# Fitting a minibinder to a bacterial anti-sigma factor

This site on a bacterial anti-sigma factor mixes aromatic rings and prolines with acidic and basic side chains. A binder has to cover the oily groups without stripping water from charges it cannot pair. Here the candidate is a helical minibinder of 86 residues.

Target sequence, possibly one domain of the protein: MKQTDEITIKLGKDEALVLFEFLSRINDKDSKEIFEDQAEQKTLWILEGQLEKQLVEPFKPDYKDIIKEARNKIRDEE

Starting binder sequence: GLLRKIQNLQREMREHIDDSPEAFLGLGLRAAAEIARETAEEAKKNEELAKTVEATERVFAKMVKNKLRINGMDVDQAIADYKAAQ

Co-folded model of the target and the binder:
């Protein structure tokens, strides 16, 4: 597939981790209800793949703790 | 040792994610087979290594599935075709 233009997005490590965990979960479901168009779904697959290139944490035995801490750092207090 | 071999496979998968879907599928299946072969006895003796092996197998499977679907391929069929060509 050709790509005519690119944009660059900068995320902190914690943001990238939280986003990856969310994408991994949502992309594992065979749910079409949240998408208005399949192009949205495919874009999320592509985004997950880009994060897979950058993150070693999903391979770590303490990954669940890493994600919990990342979420704690990002979450707004109630 | 074995952990270093696993980490090398993890790095190899990450470094080759942009290869063709057919090449990446082959890499993923070979990497999974290598982990299974290398870890059958040793991982049972080391809990932390066992957790690392499990995580690695799970992530490799997801990476392969994601690569195939991004390229419009049927995951089950692509895997079957690769195995038949071996």
């Amino acid at each position: 597939m050709k790509q005519t233009d690119e944009i660059t997005i900068k995320l902190g490590k914690d943001e990238a981790l939280v986003l990856f965990e969310f994408l991994s979960r949502i992309n594992d479901k065979d749910s079409k209800e949240i998408f208005e168009d399949q192009a949205e779904q495919k874009t999320l697959w592509i985004l997950e793949g880009q994060l897979e290139k950058q993150l070693v944490e999903p391979f770590k035995p303490d990954y669940k703790d890493i994600i919990k801490e990342a979420r704690n750092k990002i979450r707004d207090e109630e | 040792g074995l952990l270093r071999k696993i980490q090398n496979l993890q790095r190899e998968m990450r470094e080759h994610i942009d290869d063709s879907p057919e090449a990446f599928l082959g890499l993923g299946l070979r990497a999974a087979a290598e982990i299974a072969r290398e870890t059958a006895e040793e991982a049972k003796k080391n809990e932390e290594l066992a957790k690392t092996v499990e995580a690695t197998e799970r992530v490799f499977a997801k990476m392969v599935k994601n690569k195939l679907r991004i390229n419009g391929m049927d995951v089950d069929q692509a895997i079957a075709d690769y195995k038949a060509a071996q």

Every structure and every effect on binding is a computational prediction, and none is measured. Each design is compared with the baseline, the best binder so far, and its replacements carry forward only if it does better. All replacements are in the binder.

## D18E, L25I and R58K

Problem: How do D18E, L25I and R58K change binding?

Solution: They erode predicted binding. In the baseline, loop residue Asp18 forms a salt bridge with target Lys53, Arg58 grazes target Pro58, and Leu25 has no lasting contact. The variant cannot be placed reliably on the target. All three replacements preserve charge, so side-chain shape may be the issue.

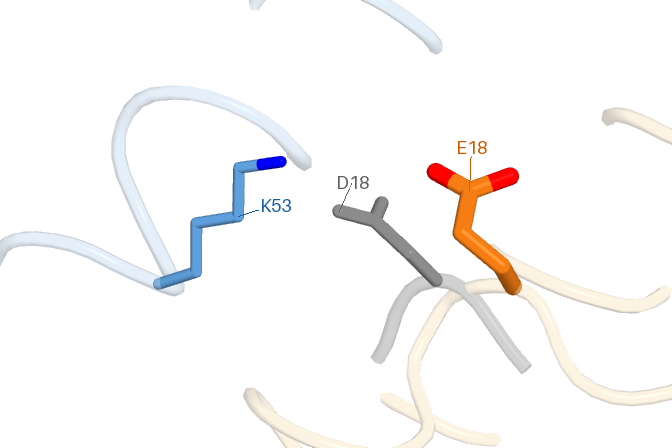
D18E beside target Lys53, with the old side chain gray, the new one orange and target residues blue. The close-ups each come from a single predicted structure, whose polar contacts are dashed; the discussion ignores those that don't recur across predictions.

## V59L and M63G

Problem: Could V59L and M63G boost affinity?

Solution: No, predicted binding falls sharply. On the binder's third helix, Val59 rests against target Pro58 and Phe59, and Met63 against target Glu52. No dependable complex emerges after the change. Leucine may crowd its neighbors, while glycine removes a packing surface and tends to loosen helices.

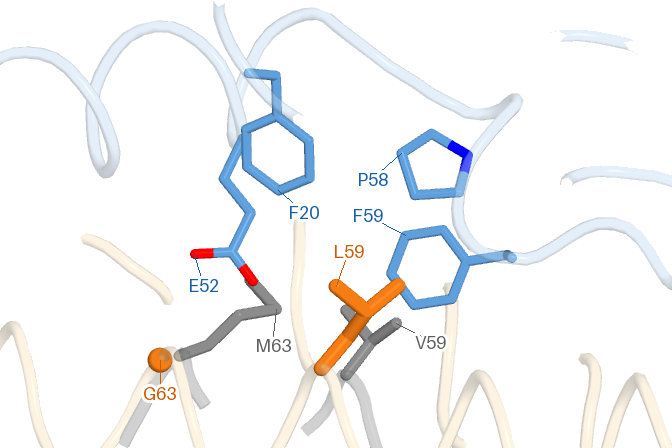
V59L and M63G with target Phe20, Glu52, Pro58 and Phe59.

## A55K, F60E and M63L

Problem: What is the verdict on A55K, F60E and M63L?

Solution: Highly detrimental, by prediction. Binder Ala55 and Phe60 both lie against target Phe59, and binder Met63 meets target Glu52. The variant's placement is uncertain, but putting two charges beside an aromatic ring plausibly spoils a nonpolar patch.

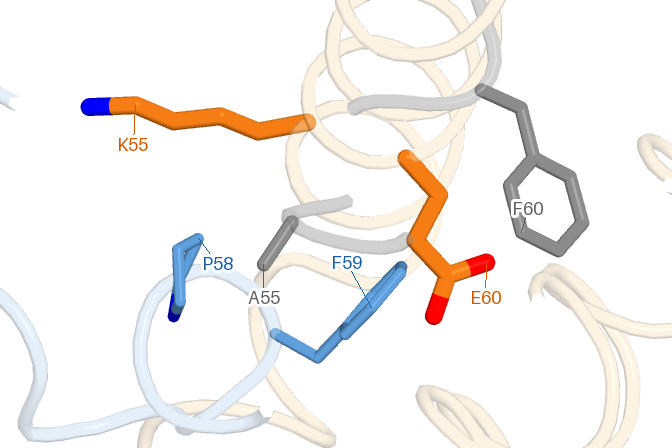
A55K and F60E near target Pro58 and Phe59, with the variant laid onto the earlier design's pose.

## K51Y, R58K and R69K

Problem: What happens to binding with K51Y, R58K and R69K?

Solution: It is predicted to decrease steeply, leaving no clear docking. In the baseline, Lys51 touches target Pro61 and Arg58 brushes target Pro58. Binder Arg69 does more, hydrogen bonding to the target's Asn27 backbone, lying against its Trp45 and pairing with its Glu48. Lysine lacks arginine's flat, branched tip and may be unable to do all three jobs, though its effect is not isolated.

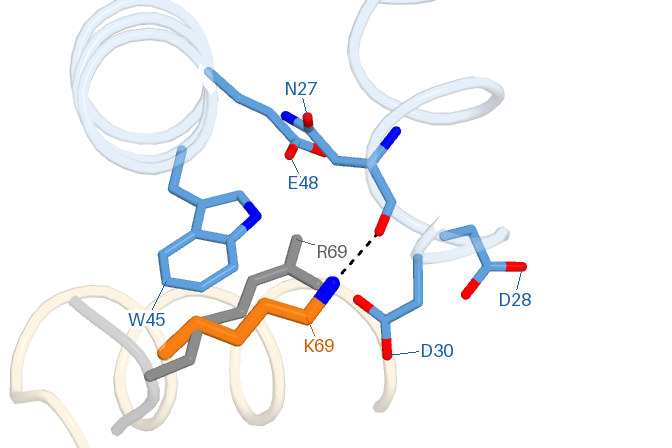
R69K with target Asn27, Trp45 and Glu48.

## A43V and I70V

Problem: Is the design with A43V and I70V an improvement or a regression?

Solution: A large predicted improvement, and it becomes the baseline. Binder Val70 keeps isoleucine's packing against target Trp45 and Ile46 and adds a backbone hydrogen bond to target Lys42. The smaller side chain may let the third helix settle closer. Position 43, in the binder's second helix, has no steady target contact either way, so any contribution is probably indirect.

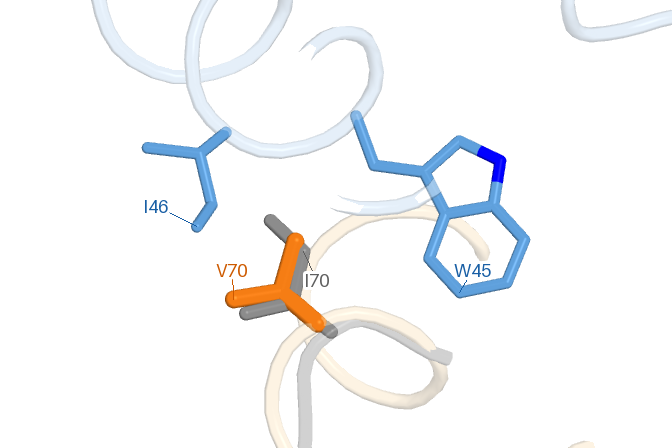
I70V against target Trp45 and Ile46.

## L29M, K62I and D76E

Problem: In what direction, if any, do L29M, K62I and D76E move binding?

Solution: Downward, in the model. Binder Lys62 hydrogen bonds to target Ser24 and pairs with target Asp28, whereas Ile62 packs against target Phe20 and Ser24. Binder Arg58 and Lys65 gain salt bridges to target Glu21 and Asp28, respectively, but binder Arg69 loses its bridge to target Glu48, which may offset those gains. Binder positions 29 and 76 stay off the interface.

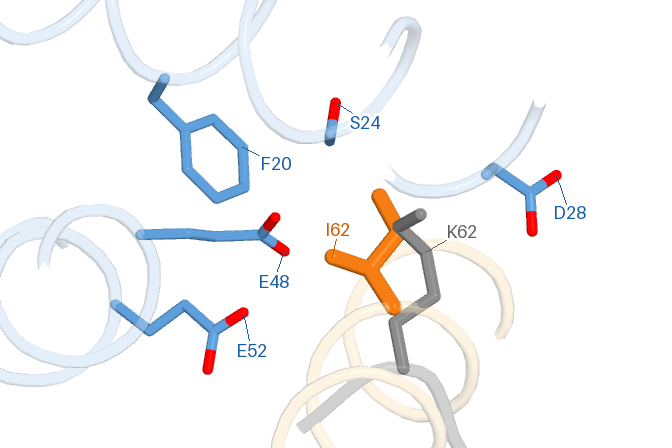
K62I with target Phe20, Ser24 and Asp28.

## D19E, V43A and K62I

Problem: How do D19E, V43A and K62I alter binding?

Solution: They weaken it, by prediction. Binder Ile62 again trades polar bonds for packing, the same two salt bridges appear, and binder Arg69 again loses its pairing with target Glu48. Binder positions 19 and 43 have no steady contact before or after. Undoing A43V may cost something, but this design cannot separate that effect.

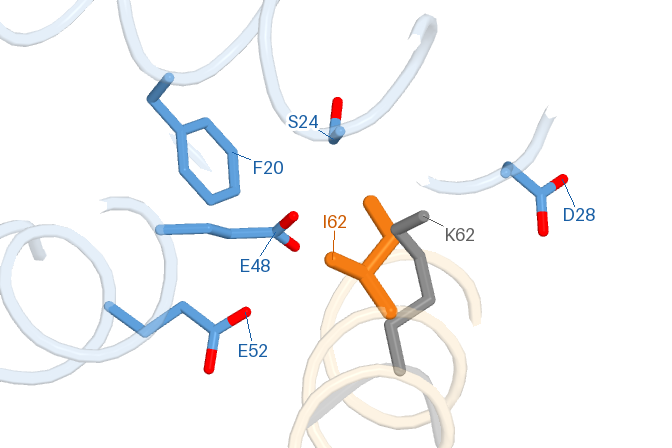
K62I among target Phe20, Ser24, Asp28, Glu48 and Glu52.

## N46D and D76E

Problem: Could N46D and D76E strengthen binding?

Solution: No, they are expected to reduce it greatly. Binder position 46 is in a loop and 76 is in the fourth helix. Neither engages the target in either form, so the contacts do not explain this result.

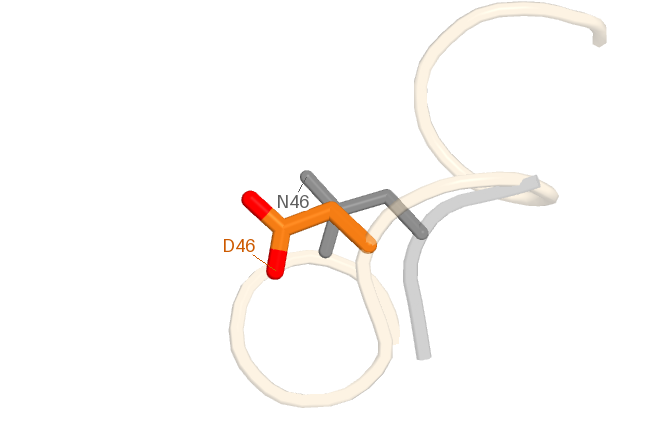
N46D, with no target residue close enough to draw.

## Q10F, G26D and A40E

Problem: What is the verdict on Q10F, G26D and A40E?

Solution: Strongly detrimental to computed binding, with no trustworthy bound arrangement. Gln10, in the binder's first helix, leans on target Phe59, where a rigid ring may not fit. Binder Gly26 and Ala40 lie outside the interface, but larger, charged residues there could disturb the second helix.

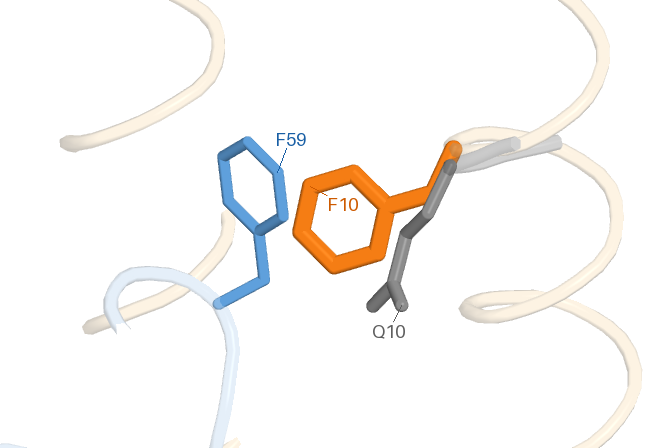
Q10F beside target Phe59.

## F60W and K62R

Problem: If F60W and K62R go in, what happens to binding?

Solution: Modelled binding decreases sharply. Binder Arg62 still engages target Ser24 and Asp28, as lysine does. Binder Trp60, however, loses phenylalanine's contact with target Phe59, and binder Ile17 slips off target Gly49 and Glu52. The lost packing suggests, without proving, that the larger ring fits poorly.

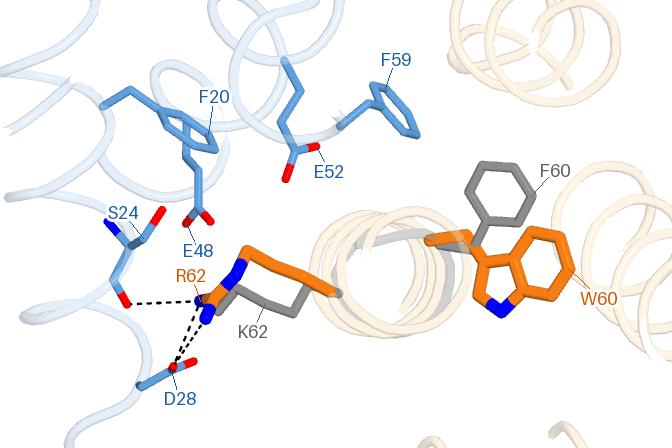
K62R and F60W with target Ser24, Asp28 and Phe59.

## D18Y and V59Y

Problem: Do D18Y and V59Y make an improvement or a regression?

Solution: A large predicted regression, with the binder's position unresolved. Tyrosine cannot reproduce the salt bridge from binder Asp18 to target Lys53. It is also probably too bulky for the space binder Val59 fills against target Pro58 and Phe59.

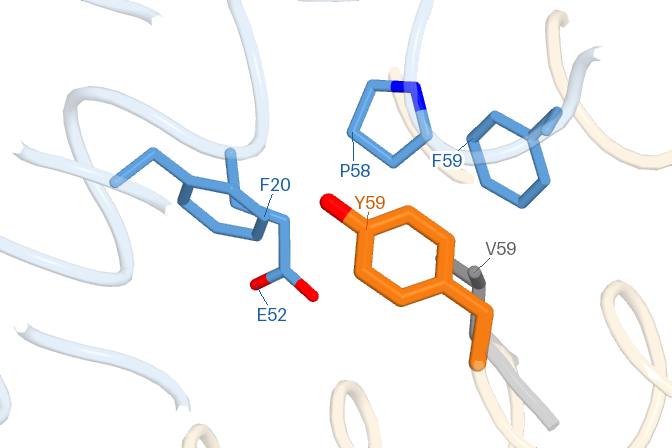
V59Y with target Phe20, Glu52, Pro58 and Phe59.

## T52I, K65G and V70M

Problem: Which way, if any, do T52I, K65G and V70M move binding?

Solution: Far downward, by prediction. In the baseline, Thr52 skims target Phe59 and Pro61, Lys65 skims target Asp28, and Val70 sits against target Trp45 and Ile46. The new contacts cannot be read reliably. Glycine may destabilize the third helix, and methionine may be too long where valine fits.

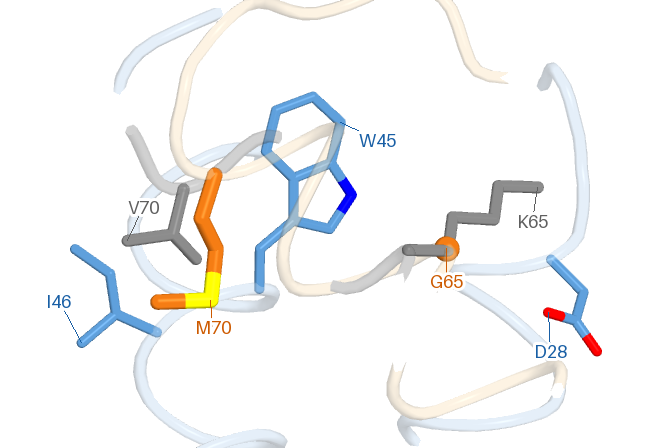
V70M and K65G with target Asp28, Trp45 and Ile46.

## L29M, A32S and K62I

Problem: How do L29M, A32S and K62I change binding?

Solution: They boost predicted binding, and all three join the baseline. Binder Ile62 exchanges lysine's polar bonds for packing against target Phe20 and Ser24. Binder Arg58 pairs with target Glu21, Lys65 pairs with target Asp28, and Asn66 gains contact with target Glu48.

Unlike in the two earlier K62I designs, binder Arg69 keeps its salt bridge to target Glu48, which may be why the exchange now pays. Binder Met29 and Ser32 make no steady target contact. The earlier L29M design differs only in carrying D76E and lacking A32S, so either difference could matter.

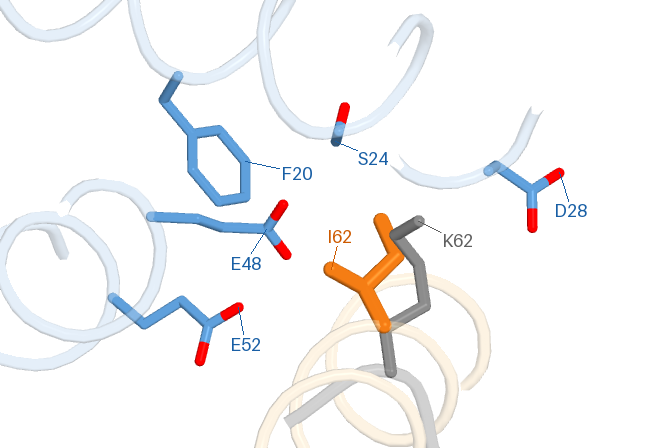
K62I near target Phe20, Ser24, Asp28 and Glu48.

## E34Q, T39A and E57N

Problem: Could E34Q, T39A and E57N raise affinity?

Solution: No, computed binding drops steeply and no convincing complex forms. Glu34 and Thr39 sit in the binder's second helix and Glu57 in its third. None holds the target, so interface contacts offer no explanation.

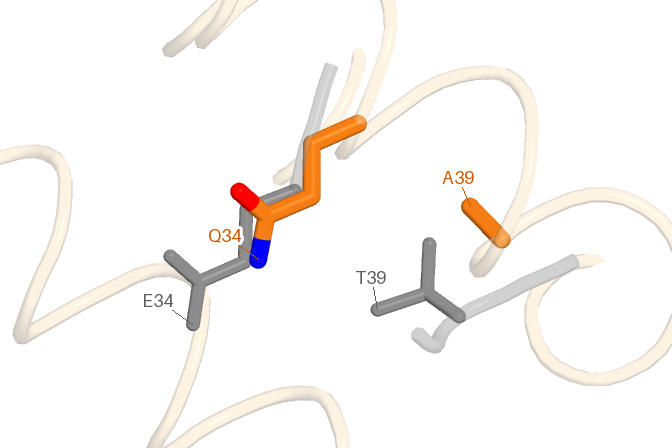
E34Q and T39A, with no target residue near enough to show.

## Q10M and I17L

Problem: What is the verdict on Q10M and I17L?

Solution: Very detrimental in the model, with uncertain docking. Binder Gln10 touches target Phe59, while Ile17, in a binder loop, lies along target Glu52 and Lys53. Leucine branches differently and methionine lacks glutamine's polar tip, so either could upset the fit.

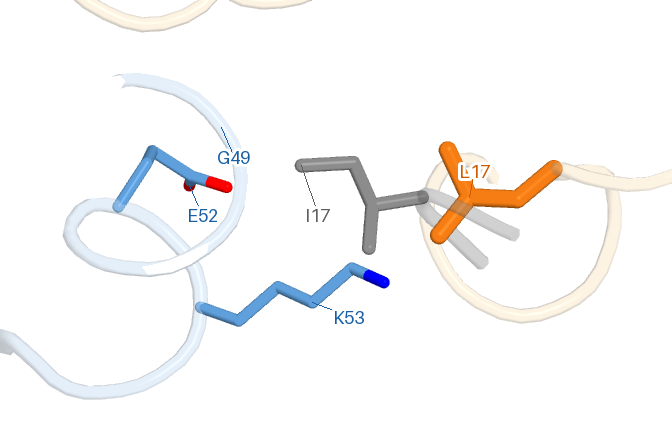
I17L with target Gly49, Glu52 and Lys53.

## R14I, I17R and R69F

Problem: What happens to binding with R14I, I17R and R69F?

Solution: It is expected to decrease greatly, and no clear orientation emerges. Isoleucine may not reach target Val56 and Phe59 as binder Arg14 does. Arginine in place of binder Ile17 would bring a positive charge near target Lys53. Phenylalanine could still meet target Trp45, but cannot supply binder Arg69's side-chain hydrogen bond or salt bridge.

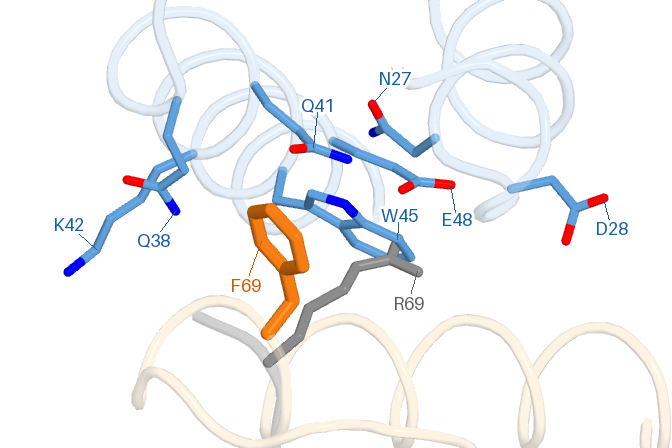
R69F with target Asn27, Trp45 and Glu48.

## R58K and I62R

Problem: Are R58K and I62R an improvement or a regression?

Solution: A large regression in predicted binding. Binder Arg62 still packs against target Phe20 and Ser24, but binder Lys58 loses arginine's salt bridge to target Glu21. Lysine's shorter reach is a plausible cause, as is a charge on the surface that isoleucine covers.

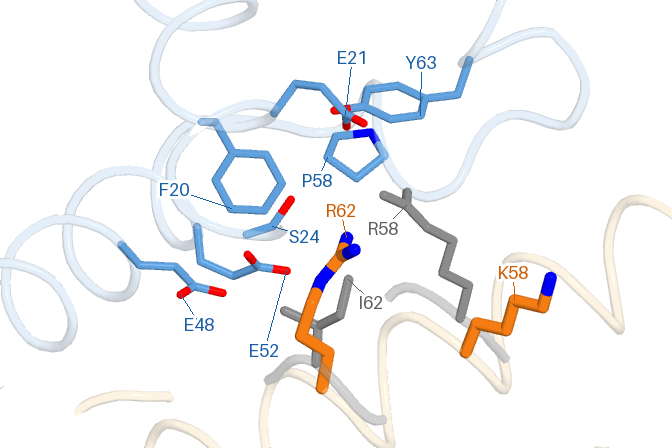
I62R and R58K with target Phe20, Glu21 and Ser24.

## I17S, D18Y and I62N

Problem: In what direction, if any, do I17S, D18Y and I62N shift binding?

Solution: Sharply downward, as modelled. The binder loop gives up both Ile17's packing and Asp18's salt bridge to target Lys53. Binder Asn62 leaves target Phe20 and Ser24 to hydrogen bond with target Glu48 and Glu52. Binder Arg58 also loses its salt bridge, and Asn66 its packing. The new hydrogen bonds apparently cannot repay these losses.

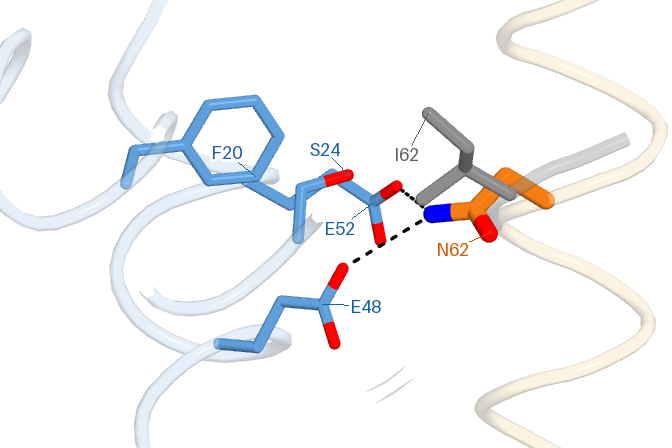
I62N with target Phe20, Ser24, Glu48 and Glu52.

## Q10F, T52L and I62N

Problem: How do Q10F, T52L and I62N affect binding?

Solution: They severely erode predicted binding, and the complex is poorly defined. Binder Gln10 contacts target Phe59 and binder Thr52 just reaches it, so larger residues may crowd that ring. Asparagine also removes the nonpolar surface that binder Ile62 offers target Phe20.

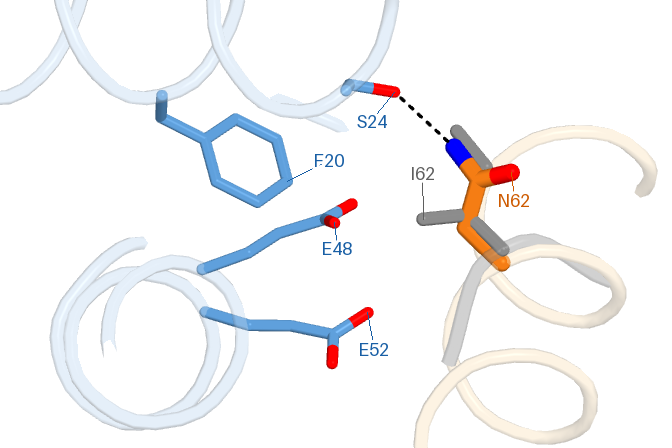
I62N among target Phe20, Ser24, Glu48 and Glu52.

## What this target wants from a binder

The best design carries L29M, A32S, A43V, K62I and I70V. It is predicted to bind far better than the start, and its interface is modelled with confidence.

Final binder sequence: GLLRKIQNLQREMREHIDDSPEAFLGLGMRASAEIARETAEEVKKNEELAKTVEATERVFAIMVKNKLRVNGMDVDQAIADYKAAQ

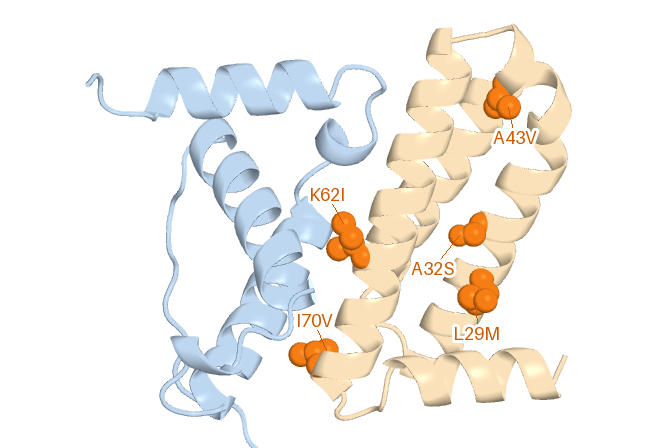
The whole final complex, with the target pale blue, the binder pale orange and side chains that differ from the start as orange spheres.

The predictions favor an interface carried mainly by the binder's third helix. Its Ala55, Thr56, Val59 and Phe60 surround target Phe59, helped by Gln10 and Arg14 from the first helix. Compact nonpolar side chains suit two other patches: binder Val70 against target Trp45 and Ile46, and binder Ile62 against target Phe20, although Ile62 comes out ahead in only one of three combinations.

The favored polar contacts pair binder Asp18, Arg58, Lys65 and Arg69 with target Lys53, Glu21, Asp28 and Glu48, respectively. Binder Asn66 hydrogen bonds to the backbone of target Trp45, and binder Ile17 holds the loop against target Glu52 and Lys53.

The predictions argue against added bulk or charge around target Phe59, glycine in the third helix, and giving up arginine at binder position 58 or 69. These are inferences from replacements made in groups. Positions away from the interface also call for care, since changes there alone can greatly lower predicted binding.